The target is a DNA-binding transcriptional regulator of the HxlR family.

Target sequence: MSPGHTDVTAQVTGAQVTDAQPVGADARVTAEGDPVIVCETPQDECGVRDVLDRLGDKWSVYVLVELTTGTLRFKELQRRIHGDVSQRMLTLTLRRLERDGLVQRTVHPTIPPQVEYELTAMGRSMSHLLRSLSEWSIAHRPAIADARRAYDASHPAS

Starting nanobody, numbered sequentially along the chain: QVQLQQSGGGLVQAGGSLRLSCAASGRLSDELVMGWFRQAPGKEREFVGGIEWLDGRTTYADSVRGRFTISRDDAKATVYLQMNSLKPEDTAVYYCATWTLVPGDGYDEGTLIWGQGTQVTVSS

All structures and effects on binding described here are computed predictions, not measurements.

What happens when the starting nanobody takes E31F in CDR1 and E52D in CDR2?

Result: The pair is predicted to be harmful. The binder's Glu31 hydrogen-bonds to and lies against the target's Gln87, while Glu52 forms a salt bridge with the target's Arg105. Phenylalanine cannot make that hydrogen bond, and aspartate has a shorter reach. However, the variant has no reliable modelled pose, and neither swap can be blamed alone.

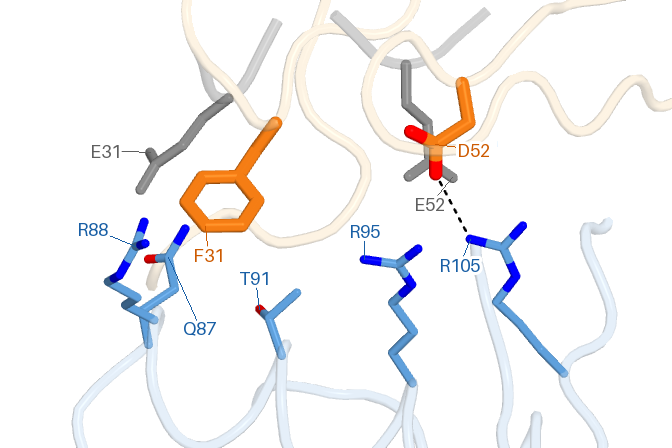
E31F and E52D near the target's Gln87 and Arg105, with old side chains in gray, new ones in orange and target residues in blue. Only one of the repeated predictions is pictured each time, with dashes for its possible hydrogen bonds; a bond that most other predictions lack is treated as absent in the text.

How does the starting design respond to T100D and L112N, both in CDR3?

Result: This combination is predicted to be harmful. The binder's Thr100 has no consistent contact, and Leu112 only grazes Ile111 and Pro112 in a target loop. Polar asparagine may suit that nonpolar surface poorly, but the variant's placement is uncertain and the two effects cannot be separated.

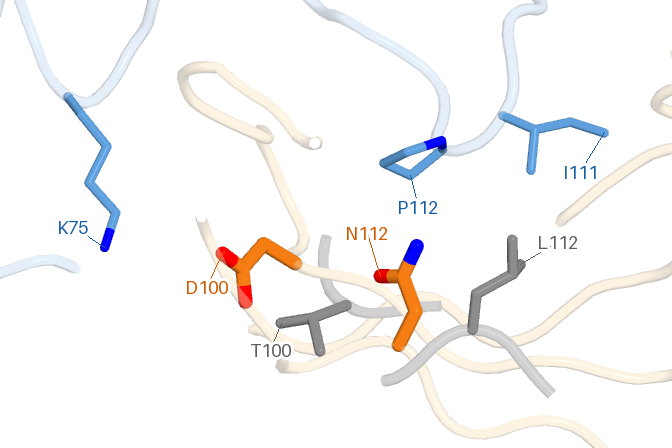
L112N and T100D with the target's Lys75, Ile111 and Pro112.

What does T59V, in CDR2, do to the starting design?

Result: The swap is predicted to be harmless, with no gain either. The binder's Thr59 rests on Val107 in a target strand. Valine has much the same shape and might do likewise, though no dependable pose confirms this. Threonine stays.

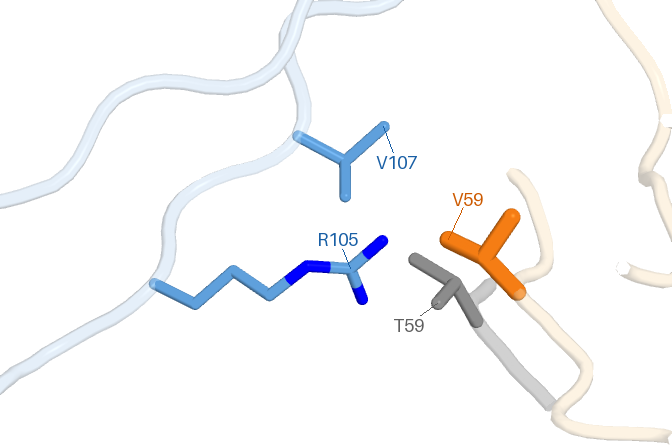
T59V beside the target's Arg105 and Val107.

How does the starting design fare with R57Y in CDR2?

Result: R57Y is predicted to be helpful, and this variant becomes the current lead. The binder's Arg57 forms a salt bridge with the target's Glu98 and leans on Arg105, but its positive charge sits close to both Arg95 and Arg105. Tyr57 packs against those two arginines and hydrogen-bonds to Glu98. The likely benefit is that a neutral ring removes the repulsion while its hydroxyl keeps a link to the acid. Elsewhere, the binder's Glu31 loses its hydrogen bond to Gln87.

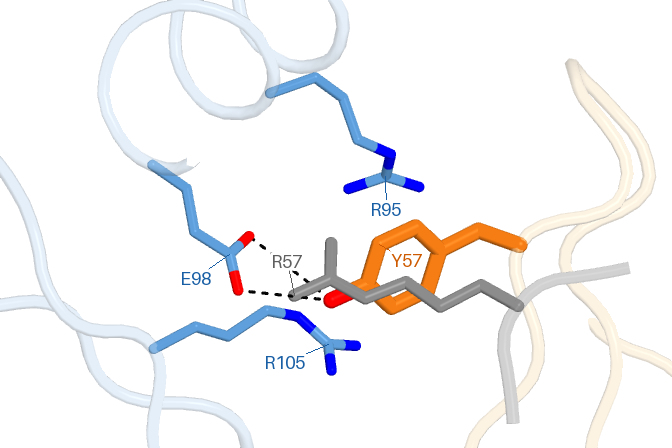
R57Y among the target's Arg95, Glu98 and Arg105.

What follows from D30G in CDR1 of the current lead?

Result: The prediction is that it is harmful. The binder's Asp30 makes a salt bridge with Arg88 on a target helix. Glycine gives up that charge and makes the loop more flexible, either of which could explain the setback. The variant cannot be placed with confidence.

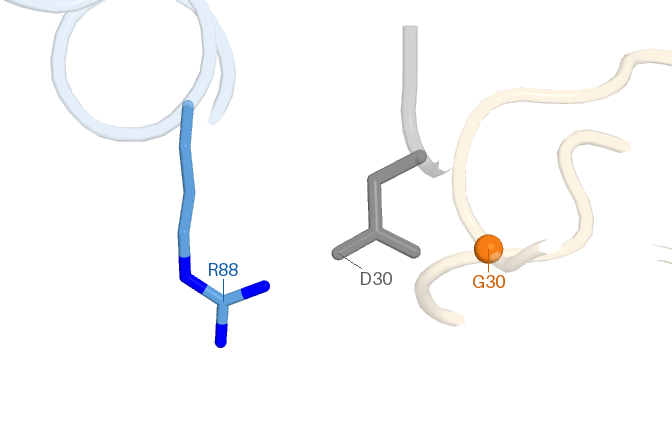
D30G next to the target's Arg88.

What is the effect of W99T together with L101Y in CDR3?

Result: Together they are predicted to be harmful. The binder's Trp99 lies against the target's Pro112 and Pro113, whereas Thr99 finds no lasting contact. Position 101 has none as either leucine or tyrosine. The pose shifts, and the binder's Phe47 picks up the target's Val107. Losing a broad ring against the prolines is a plausible cause, although this pair does not isolate it.

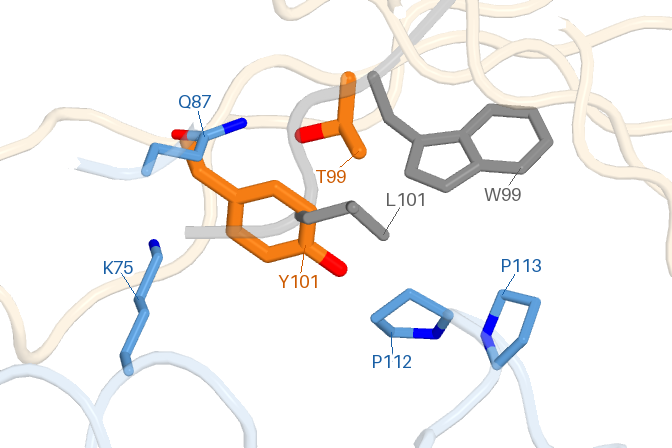
W99T and L101Y with the target's Lys75, Gln87, Pro112 and Pro113.

How does the current lead take E31Q in CDR1 with L54G in CDR2?

Result: These swaps are predicted to be very harmful. In the lead, the binder's Glu31 rests on the target's Gln87, and Leu54 packs against Arg88, Thr91 and Leu92 along the helix. Glutamine keeps the size of glutamate but drops its charge, while glycine removes the whole leucine side chain. The lost packing is a reasonable suspect, but no trustworthy pose emerges and either swap may contribute.

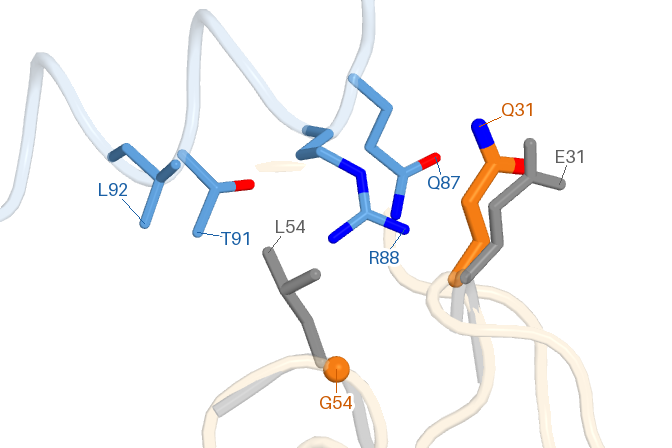
L54G and E31Q near the target's Gln87, Arg88, Thr91 and Leu92, with the variant laid onto the earlier design's pose.

What comes of L112V in CDR3?

Result: Valine here is predicted to be helpful, so the variant takes over as the current lead. Where the binder's Leu112 only brushes the target's Ile111 and Pro112, Val112 packs against both. A compact, branched, nonpolar side chain seems to fit this loop more snugly, which also agrees with the poor showing of the pair containing asparagine. The gain comes even though the binder's Asp30 loses its salt bridge with Arg88.

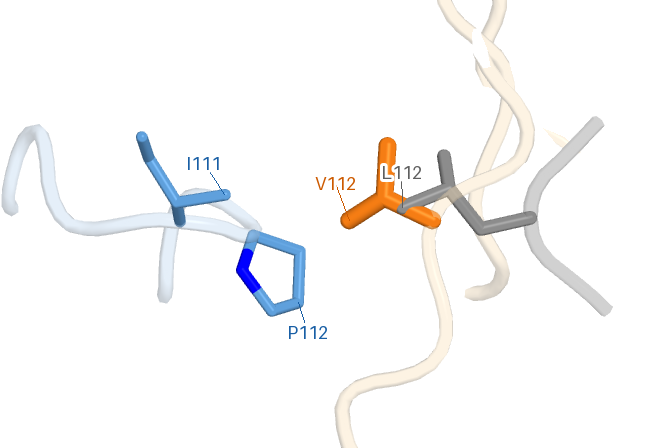
L112V beside the target's Ile111 and Pro112.

What does Y107S, in CDR3, do to the current lead?

Result: It is predicted to be harmless but brings no advantage, and tyrosine is kept. Although the binder's Tyr107 touches the target's Pro112 in the starting design, it has no steady partner in the current lead, and neither does serine. That probably explains why the ring is dispensable. Elsewhere, the binder's Tyr57 gains packing against Glu98.

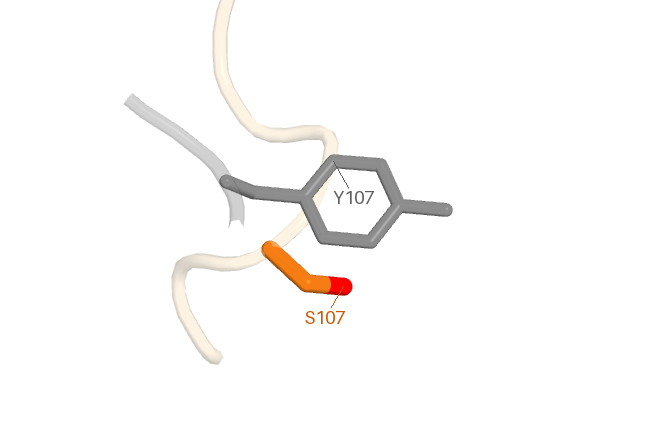
Y107S, with no target residue close enough to be drawn.

What happens with V102G in CDR3?

Result: The prediction is a harmless swap that leaves the lead in place. The binder's Val102 sits against the target's Phe74 and Gln87, while Gly102 only skims Lys75. The neighbouring binder residue Leu101 now packs against Phe74, which may make up for the missing valine.

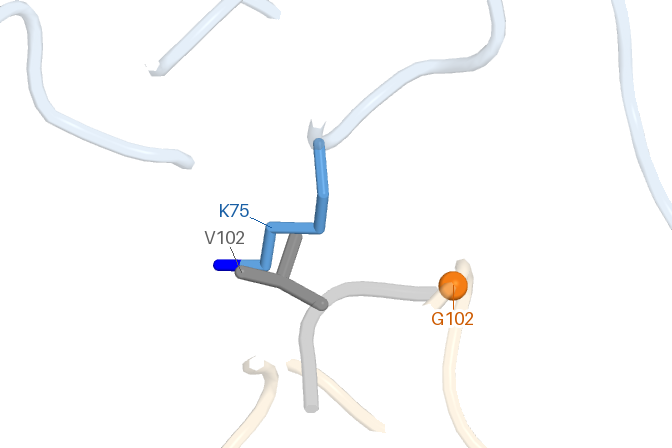
V102G near the target's Lys75, with the old binder laid onto the new pose.

How does the current lead respond to G110R in CDR3?

Result: This swap is predicted to be harmless, and it is not carried forward. The binder's Gly110 makes only glancing contact with the target's Pro112, and arginine finds no regular partner. Elsewhere, the binder's Asp30 regains its bridge to Arg88, Leu54 gains contact with Leu92 and Tyr57 with Glu98, while Val112 loses Ile111. These changes may roughly cancel.

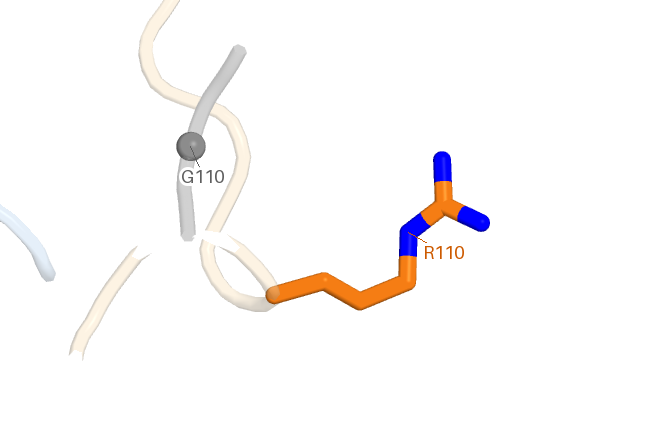
G110R, with the old binder laid onto the new pose and no target residue close enough to be drawn.

What is the effect of W99V in CDR3?

Result: W99V is predicted to be very harmful. The binder's Trp99 covers the target's Pro112 and Pro113, and the valine variant yields no reliable pose. Proline rings pack well against aromatic faces, which neither valine nor the threonine tried earlier can offer. This single swap suggests that the position needs a broad surface, and that being nonpolar is not enough.

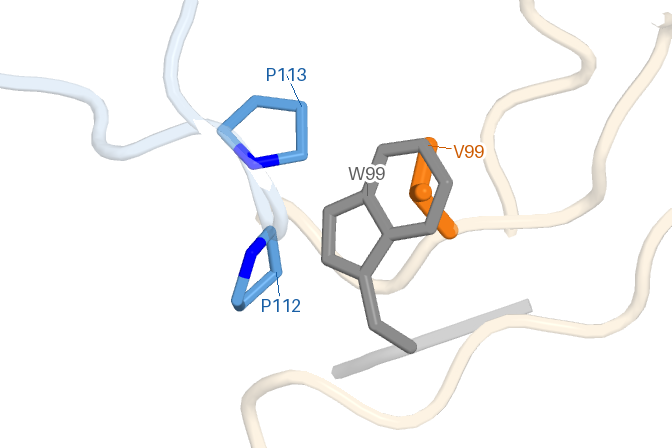
W99V beside the target's Pro112 and Pro113.

How does the current lead fare with E52D in CDR2 plus T100D in CDR3?

Result: The pair is predicted to be helpful, and both swaps enter the new lead. The binder's Glu52 bridges to the target's Arg95 and Arg105, whereas Asp52 bridges only to Arg95. Position 100 has no stable contact before or after. The binder's Asp30 recovers its salt bridge with Arg88, and Val112 loses touch with Ile111.

These contacts do not readily explain the gain, and neither swap can claim it alone. Each appeared earlier in a harmful pair, with another partner and on the starting design, so a poor result for a pair need not rule out its members.

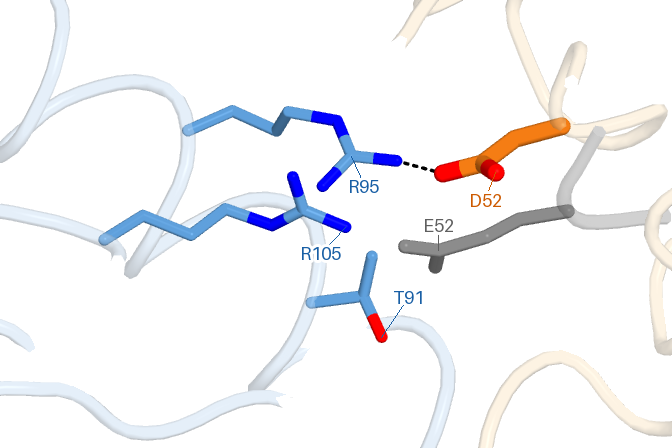
E52D with the target's Thr91, Arg95 and Arg105.

What follows from D55H in CDR2?

Result: Histidine here is predicted to be very harmful. The binder's Asp55 forms a salt bridge with the target's Arg95. Histidine is bulkier and lacks the negative charge, so it probably forfeits that attraction, though the variant's pose is too uncertain to show this.

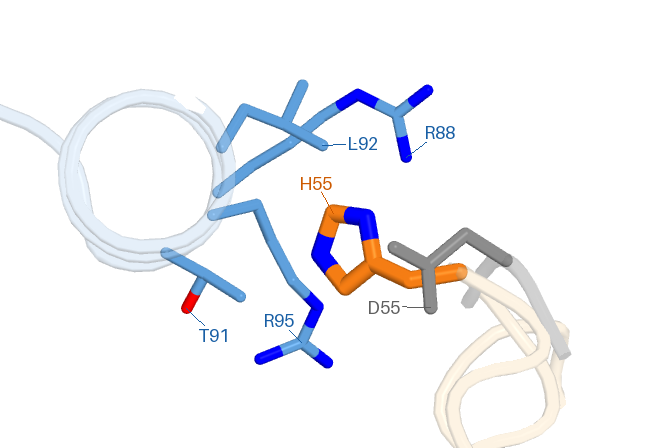
D55H near the target's Arg88, Thr91, Leu92 and Arg95, with the variant laid onto the earlier design's pose.

What does L101R, in CDR3, do to the current lead?

Result: The swap is predicted to be helpful, making this variant the current lead. The binder's Leu101 only grazes the target's Gln87 and Thr91. Arg101 both packs against Thr91 and hydrogen-bonds to it, and the binder's Val112 regains Ile111. A long, flexible side chain with a hydrogen-bonding tip seems able to engage the helix in a way that leucine does not, nor tyrosine in the earlier pair.

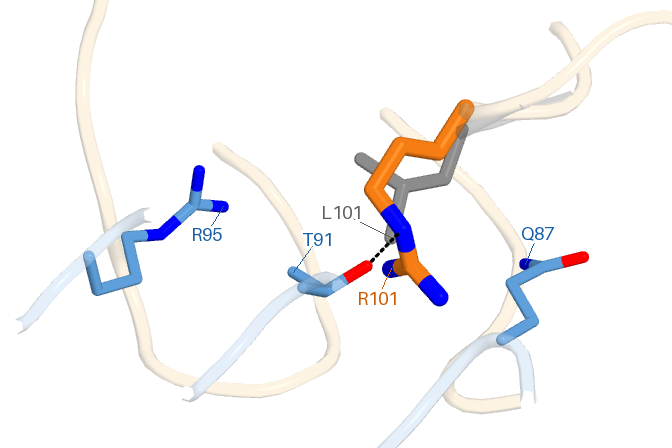
L101R with the target's Gln87, Thr91 and Arg95.

What comes of Y57E in CDR2?

Result: It is predicted to be very harmful, and Tyr57 stays. The binder's tyrosine packs against the target's Arg95, Glu98 and Arg105 and hydrogen-bonds to Glu98. The glutamate variant cannot be positioned with confidence. An acid might seem a match for two arginines, but it sacrifices the ring and could repel Glu98 as well as the binder's own Asp52 and Asp55. With arginine also faring worse than tyrosine, this patch of mixed charge appears to prefer a neutral aromatic residue.

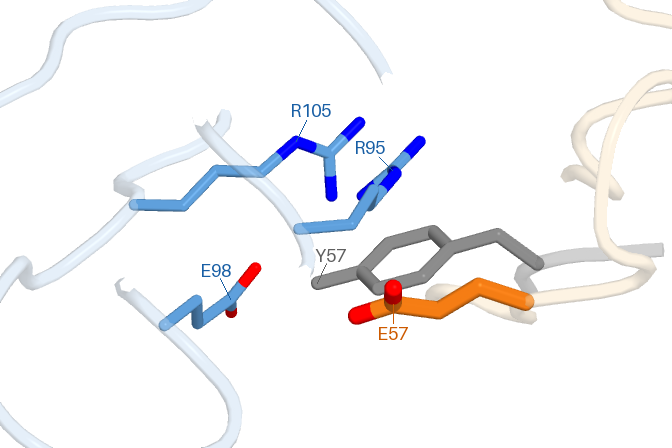
Y57E among the target's Arg95, Glu98 and Arg105.

The best design overall carries E52D, R57Y, T100D, L101R and L112V. It is predicted to bind far better than the starting nanobody, and its interface is modelled with confidence.

Final sequence: QVQLQQSGGGLVQAGGSLRLSCAASGRLSDELVMGWFRQAPGKEREFVGGIDWLDGYTTYADSVRGRFTISRDDAKATVYLQMNSLKPEDTAVYYCATWDRVPGDGYDEGTVIWGQGTQVTVSS

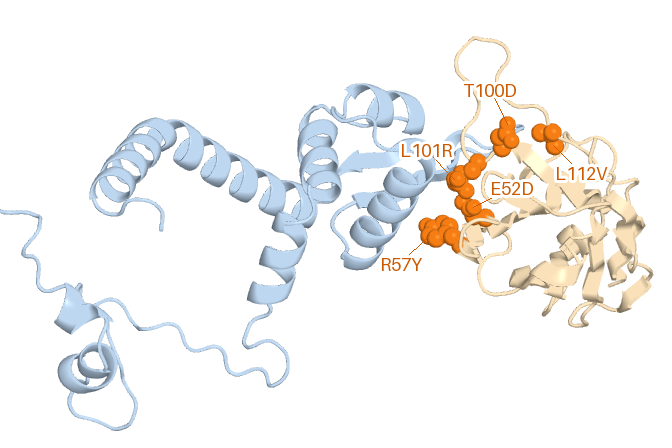
The whole final complex, with the target in pale blue, the binder in pale orange and side chains that differ from the start as orange spheres.

Along the target's arginine-bearing helix, the predictions favor binder acids: Asp30 facing Arg88, and Asp52 and Asp55 facing Arg95. Nonpolar Leu54 covers Arg88, Thr91 and Leu92, and Arg101 supplies a hydrogen bond to Thr91. Where the target's Arg95, Glu98 and Arg105 meet, they favor a neutral, hydrogen-bonding ring such as Tyr57.

At the target's proline-rich loop, the predictions favor a large aromatic residue at binder position 99 and a compact nonpolar one at 112. The framework's Phe37, Arg45, Phe47 and Trp114 also pack against this loop, and the binder's Asp105 pairs with the target's Arg79, though none of these was varied. Binder positions 59, 102, 107 and 110 tolerate the swaps tried without gaining from them.

The predictions argue against shrinking Trp99, removing the acid at 30 or 55, or placing either charge at 57. Stripping away Leu54 or making position 112 polar also looks unfavorable, although that evidence comes only from paired swaps.